Redesigning a nanobody against a Hoeflea DUF3253 protein

The target is a DUF3253 domain-containing protein from Hoeflea: MTILDLLSKAGPGKSISPSDAARALAGSDERQWSRLMKPLRQVAIEMARAGEIEIRRKGKTVDPGDFRGVYRLALPGIPPADARP

The starting nanobody, numbered sequentially rather than by an antibody scheme: QVQLQESGGGLVQTGGSLRLSCKASGRISSNYVVAWSRQAPGKQREFVASIVLSNGNAYYSGSVKGRFTVSRDNAKETVYLQMNDLKPEDSAVYYCAARPSVPTRRTGGGKVYWGRGTQVTVSS

This is the structural model for those sequences.
């Protein structure tokens, strides 16, 4: 599985959805890529705990061990849209 | 608390080089990510580059890849941005920012520290 390849193509400063990642890895057949959603989430959590990628929600990097709902994947960085005063 | 101060900005001609520094005035552990962003007048702040301090892995926006290099000197608690082949569109205030690599409750929930910025102006 090459989550890092997909993120490198998107570029740092960008994010991808887990369903887009699953489709890129397994092709357009919904039965095949939908089966990847749970394993992909687990791999993403492990990679994020190791600091290799980030899990983000609403543009913020979140705790990979404690998040719910819609999420995106990104290379390590600090999103400019989360600029603080 | 971590405070960040950028330095090294200035006026340079197209094709020139500058090296920016981001110095922390508190402790930045190896478990931090440091990033450079920039903002030109009337534009949104945009990502430039980042570096993971624990392993030195660096990441670049497409607009600067091949021209800019981010690096670290953990002993000096400093991150650098080497900017080569500068273009007028690189003119902006450059900001550094830092946060823990893995946000947890123990790491403050991923609080981001931002510097005040340093001006880079590239003349034609």
């Amino acid at each position: 599985m090459t989550i890092l390849d997909l993120l490198s193509k998107a570029g740092p400063g960008k994010s991808i959805s887990p369903s887009d990642a699953a489709r890129a890895l397994a092709g357009s057949d919904e039965r095949q890529w939908s089966r990847l959603m749970k394993p992909l989430r687990q791999v993403a959590i492990e990679m994020a705990r190791a600091g290799e990628i980030e899990i983000r929600r609403k543009g913020k990097t979140v705790d990979p061990g404690d998040f719910r709902g819609v999420y995106r994947l990104a290379l390590p960085g600090i999103p400019p849209a989360d600029a603080r005063p | 608390q971590v405070q960040l101060q950028e330095s090294g900005g200035g006026l340079v001609q197209t094709g020139g080089s500058l090296r920016l520094s981001c110095k922390a005035s508190g402790r930045i552990s190896s478990n931090y990510v440091v990033a450079w962003s920039r903002q030109a007048p009337g534009k949104q702040r945009e990502f430039v580059a980042s570096i993971v301090l624990s392993n030195g892995n660096a990441y670049y926006s497409g607009s600067v890849k091949g021209r800019f290099t981010v690096s670290r000197d953990n002993a000096k608690e400093t991150v650098y941005l080497q900017m080569n082949d500068l273009k007028p569109e690189d003119s902006a205030v450059y900001y550094c920012a830092a946060r823990p690599s893995v946000p947890t409750r123990r790491t403050g929930g991923g609080k981001v520290y931002w510097g005040r910025g340093t001006q880079v102006t590239v003349s034609s």

All structures and binding effects described here are computed, and none are measured.

The first variant combines R99->Y and T104->M in the binder's CDR3. R99 forms a salt bridge with target E54, hydrogen-bonds to the G77 backbone and lies against T61 and I78, while T104 grazes D63. The pair is predicted to impair binding severely. No reliable complex emerges, possibly because tyrosine cannot supply the positive charge that pairs with E54.

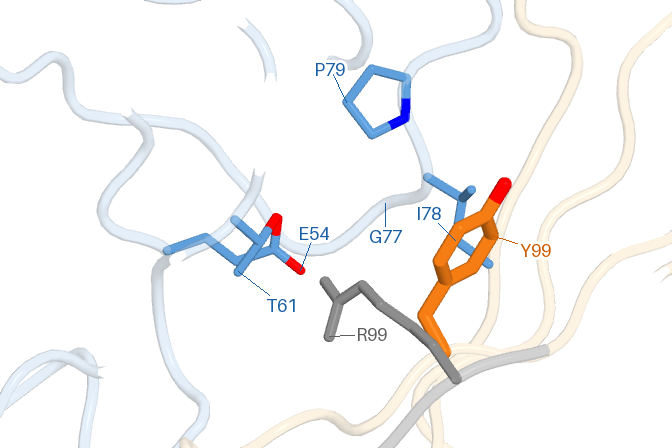
R99->Y overlaid on the starting pose near target E54, T61, G77 and I78, with the old side chain gray, the new one orange and the target blue. Only one of the repeated predictions is pictured each time, with dashes for its possible hydrogen bonds; the discussion ignores those that don't recur across predictions.

The next variant joins T104->Y to Y59->K in CDR2, where the tyrosine rests against target P12, L75 and P76. Together they likely disfavor complex formation strongly. The model finds no convincing pose, and lysine may be a poor substitute for a ring on this nonpolar patch.

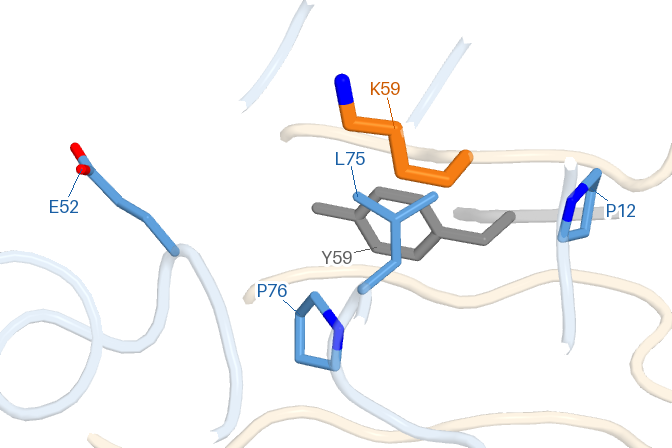
Y59->K beside target P12, L75 and P76.

S101->L and R105->S both alter CDR3. Binder S101 has no stable contact, and R105 only brushes target D63 and D66. Incorporating them is expected to boost affinity, and this variant becomes the incumbent. L101 reaches target G51 and P76, while S105 stays marginally near D63 and binder V33 loses G77. Burial of the leucine is a plausible source of the gain, although the replacements are not tested separately.

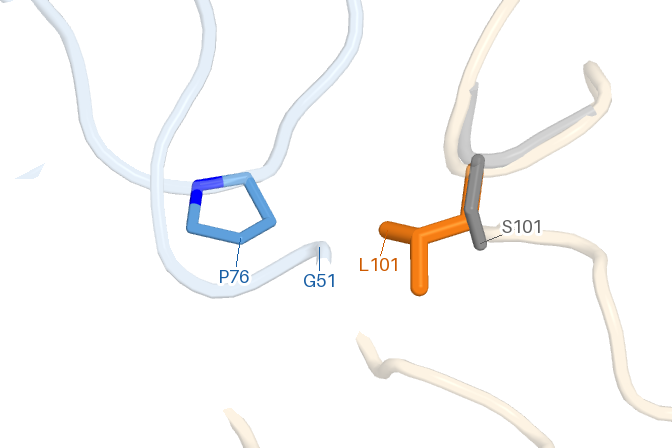
S101->L with target G51 and P76.

R99->K changes the partner of target E54, and T104->Y changes a residue that now sits against D63. Predicted binding hardly moves, so the incumbent stays. K99 keeps the salt bridge and the I78 contact but gives up T61 and G77, and Y104 only skims D63. Binder R106 meets target D66 but also nears the like-charged R68. Positive charge may be what matters most at 99, and the tolerance of Y104 here points to Y59->K as the cause of the earlier loss.

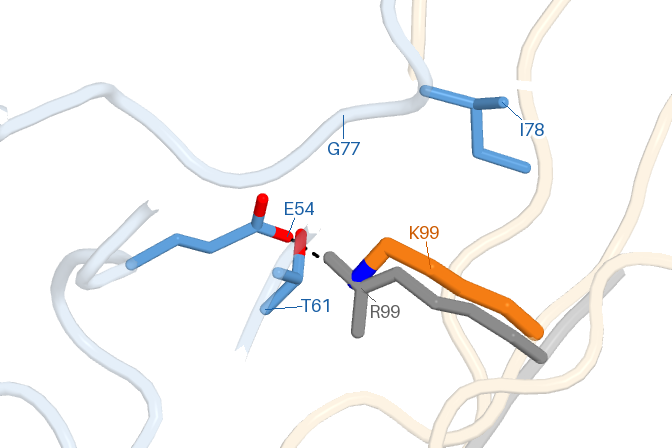
R99->K among target E54, T61, G77 and I78.

L101->A and T104->A shorten the binder side chains that touch target G51, P76 and D63. This likely weakens the complex greatly. Neither alanine keeps a stable contact, which suggests that a methyl group is too short to reach the target from these positions.

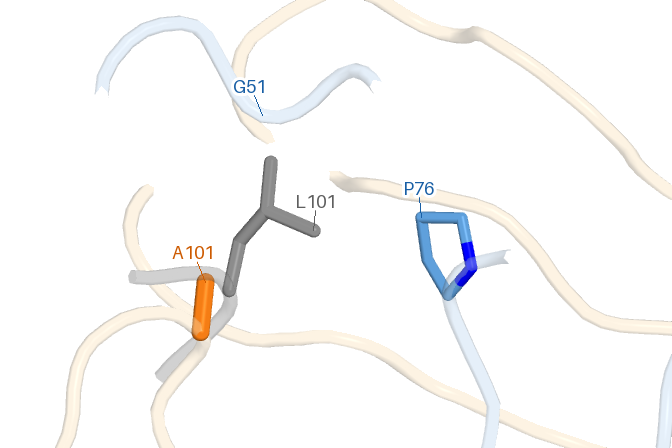
L101->A opposite target G51 and P76.

L101->A is next paired with V112->T, at a CDR3 valine that contacts target I78. The computed affinity falls. A101 merely grazes E54, whereas T112 keeps I78 and hydrogen-bonds to D82. Binder W114 gains a hydrogen bond to the A83 backbone, but R45 leaves P80, and binder R45 and R99 approach target R84 and R56. The new bonds apparently cannot offset the lost packing and the crowding of like charges.

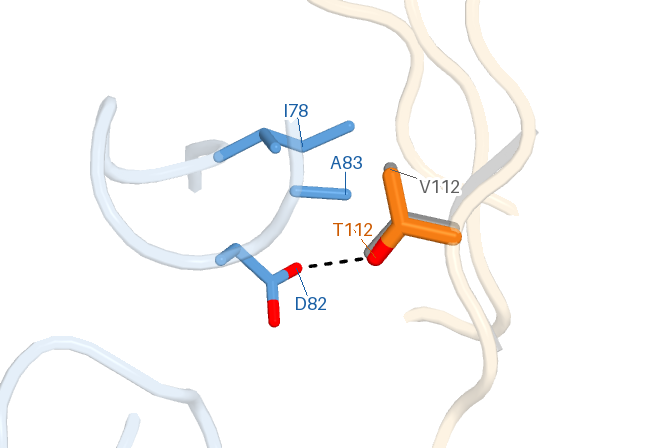
V112->T near target I78, D82 and A83.

R99->T shortens the salt-bridging residue, and P103->Q replaces a CDR3 proline that lies against target T61 and V62. The model predicts much poorer binding. It cannot place the binder reliably, perhaps because threonine offers E54 no charge and glutamine loosens the loop.

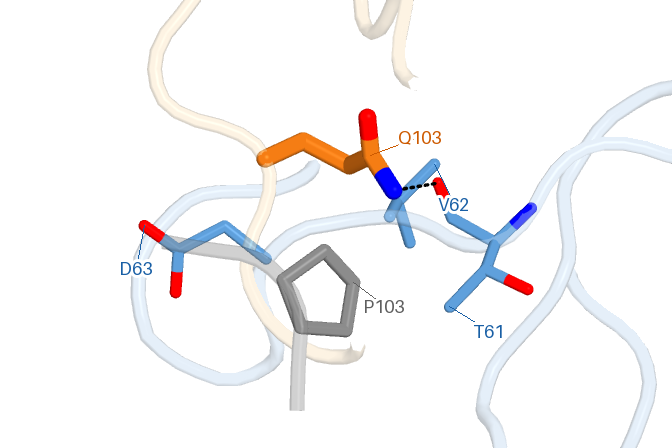
P103->Q beside target T61, V62 and D63.

V102->L and V112->I enlarge two binder valines, the first touching target R49 and P64 and the second I78. They likely disfavor association by a wide margin. L102 retains only P64, and I112 keeps I78. Binder P103 picks up D63, but V33 and L101 both lose P76, so the added bulk may shift the binder out of its close fit.

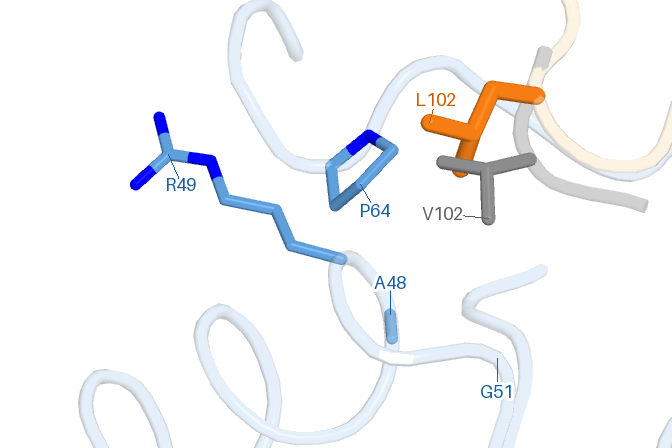
V102->L with target A48, R49, G51 and P64.

S50->R replaces a CDR2 serine that hydrogen-bonds to the backbone of target P76, and T104->K changes the neighbor of D63. Incorporating both is expected to reduce affinity sharply. No dependable pose results, even though lysine might complement D63. Arginine is possibly too large for the serine's place.

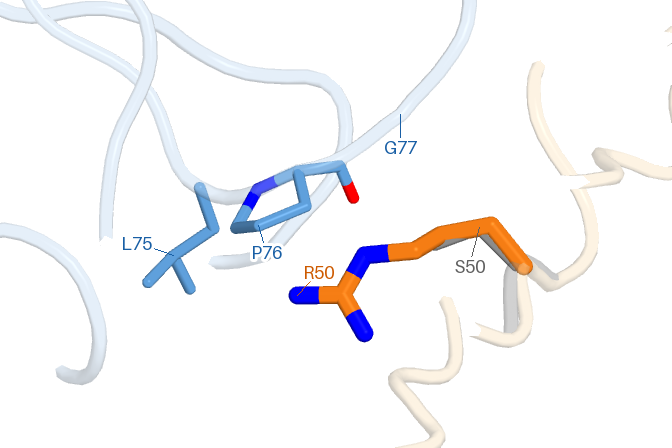
S50->R overlaid on the incumbent's pose near target L75, P76 and G77.

V52->M lengthens a CDR2 residue touching target P76, and V102->Q puts an amide where valine meets R49 and P64. Modelled binding is much weaker. M52 trades P76 for G51, while Q102 keeps its neighbors and adds hydrogen bonds to the A48 and R49 backbone. These contacts do not readily explain so large a loss.

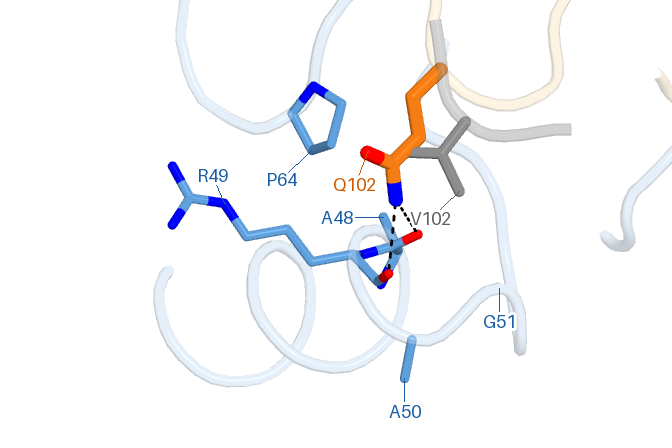
V102->Q near target A48, R49 and P64.

R99->L, made alone, puts a hydrocarbon side chain in place of the arginine that engages target E54, T61, G77 and I78. It likely disfavors complex formation heavily. No credible complex remains, which ties the loss to position 99. Since lysine is tolerated there, the probable requirement is a long, positively charged side chain.

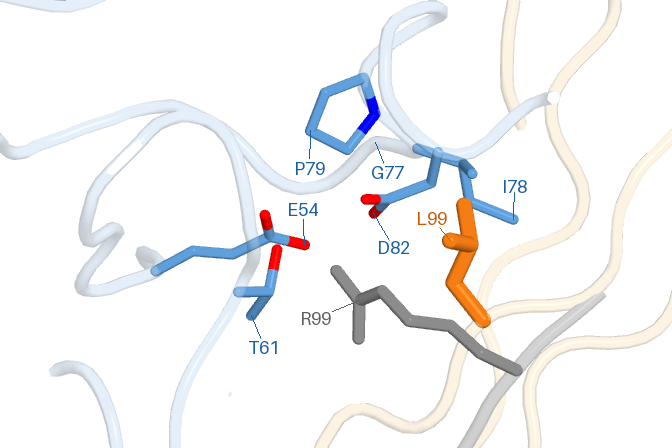
R99->L overlaid on the incumbent's pose among target E54, T61, G77 and I78.

V52->I and L101->P alter two binder residues that contact target P76, with L101 also touching G51. Affinity is predicted to drop steeply. The pose becomes uncertain, perhaps because proline both removes the leucine's reach and constrains the CDR3 backbone.

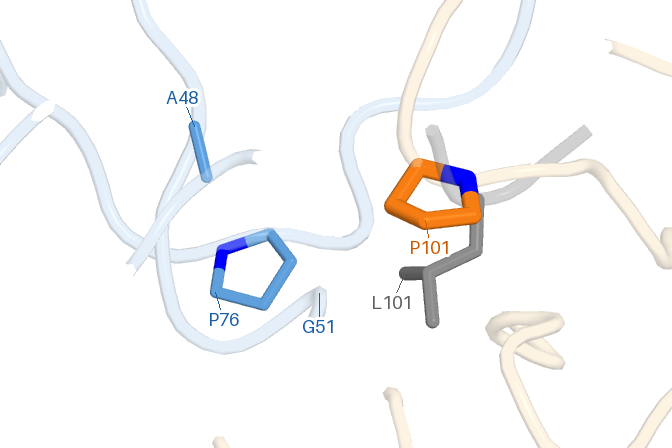
L101->P near target A48, G51 and P76.

A97->L enlarges a CDR3 residue against target I78, and P103->A removes the ring that meets T61 and V62. The combination badly impairs computed binding. With no trustworthy pose, crowding at I78 and a more flexible loop are both possible causes.

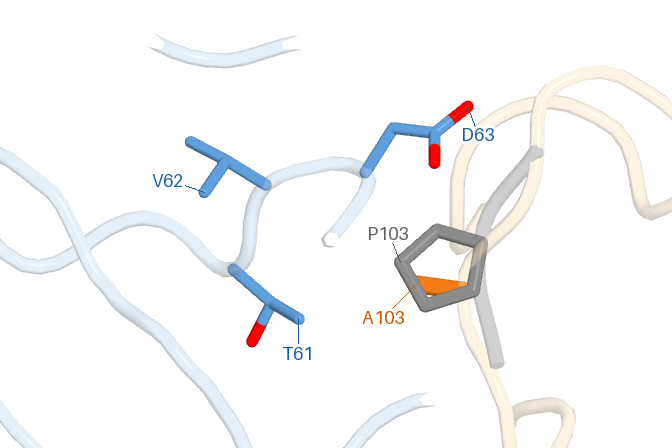
P103->A beside target T61, V62 and D63.

S50->D changes the binder's link to the target P76 backbone, and V112->A trims a contact with I78. The complex is likely far less favorable. No pose is well supported. Aspartate normally cannot donate a hydrogen bond to a backbone carbonyl as serine can, and alanine may leave I78 less covered.

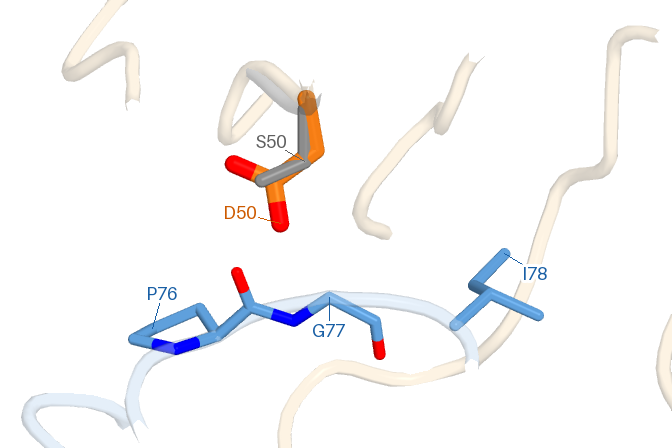
S50->D overlaid on the incumbent's pose near target P76, G77 and I78.

V33->I, a single replacement in CDR1, adds one carbon to a side chain touching target P76. Incorporating it is expected to raise affinity, and it enters the incumbent. I33 spans P76, G77 and I78, and binder R99 gains a hydrogen bond to T61, although V52 and L101 ease away from P76. The isoleucine seems to fill spare room along this nonpolar stretch.

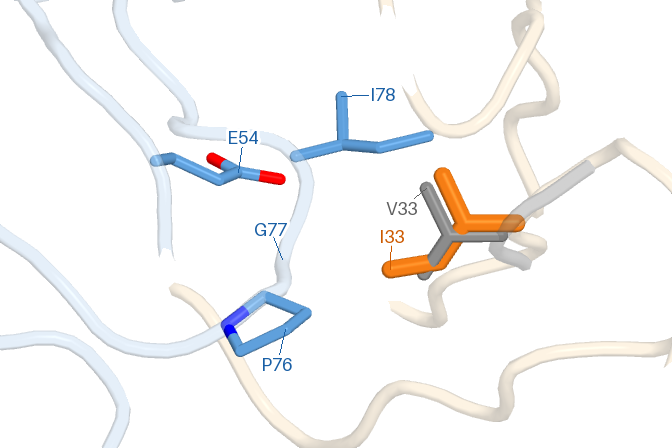
V33->I with target E54, P76, G77 and I78.

Y59->F removes the hydroxyl from the binder ring against target P12, L75 and P76, and A98->P changes a CDR3 residue that just brushes I78. Predicted binding suffers greatly. The model settles on no clear pose. Phenylalanine preserves the ring, so backbone strain from proline is the likelier cause, though a role for the hydroxyl cannot be excluded.

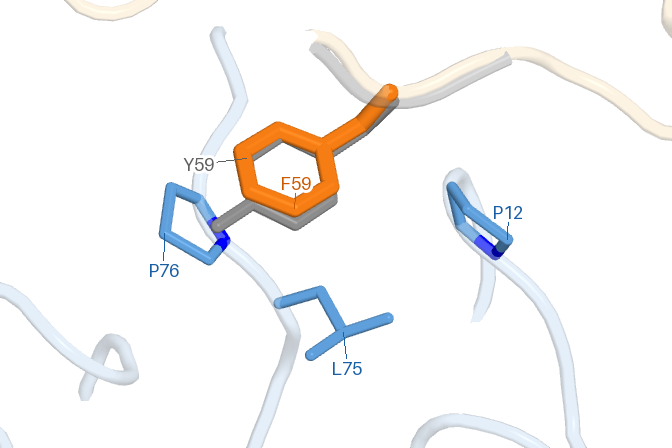
Y59->F overlaid on the incumbent's pose beside target P12, L75 and P76.

V52->I now accompanies S105->N, at binder positions that only graze target P76 and D63, respectively. The pair likely favors complex formation, and it joins the incumbent. I52 fits against P76, while N105 contacts D63, makes a backbone-mediated hydrogen bond with it and also hydrogen-bonds to D66. Binder I33 loses I78 and T104 loses D63. Either replacement may contribute, and the acceptance of I52 suggests that L101->P caused the earlier loss.

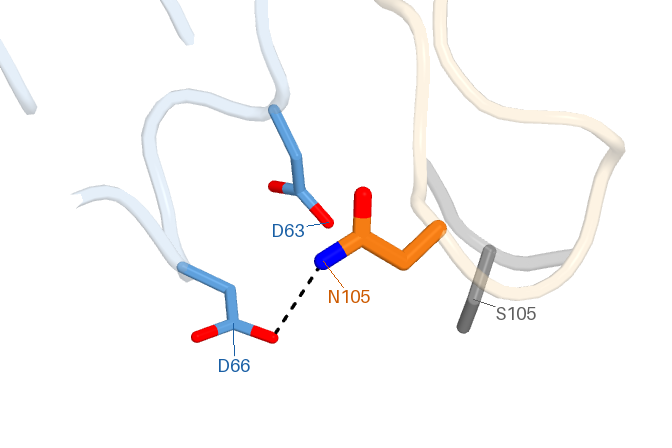
S105->N with target D63 and D66.

This variant is the best overall, with a confidently modelled interface and far better predicted binding than the start. It carries V33->I, V52->I, S101->L and R105->N, the last by way of serine.

The final sequence: QVQLQESGGGLVQTGGSLRLSCKASGRISSNYIVAWSRQAPGKQREFVASIILSNGNAYYSGSVKGRFTVSRDNAKETVYLQMNDLKPEDSAVYYCAARPLVPTNRTGGGKVYWGRGTQVTVSS

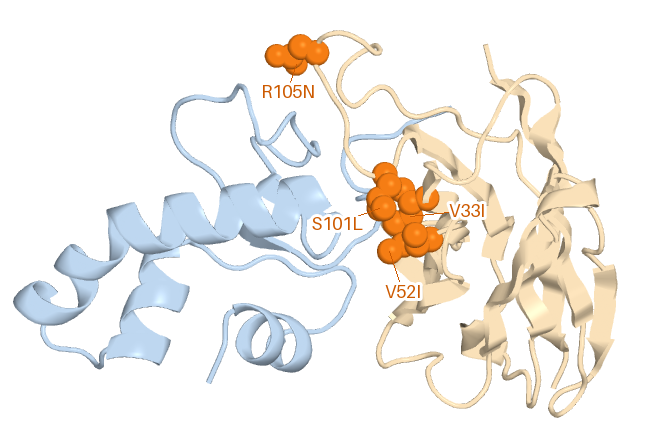
The final complex, with the target pale blue, the binder pale orange and the side chains that differ from the start shown as orange spheres.

The predictions favor a binder that closely covers the target's nonpolar stretch from L75 to P80. Binder I33, I52 and Y59 surround P76, and a small hydrogen-bonding serine at 50 meets its backbone. Binder A35, A97, V112 and W114 enclose I78, R45 meets P80, and F47 covers P12 and G13.

In CDR3, the predictions favor a long positive side chain at 99 for target E54, leucine at 101 for G51, valine at 102 for R49 and P64, and proline at 103 for T61 and V62. Asparagine at 105 suits the acidic D63 and D66. The clearest thing to avoid is loss of the charge at 99. Evidence from paired replacements also argues against charge at 50 or 59, proline at 98 or 101, alanine at 101, loss of P103, and extra bulk at 97 or 102.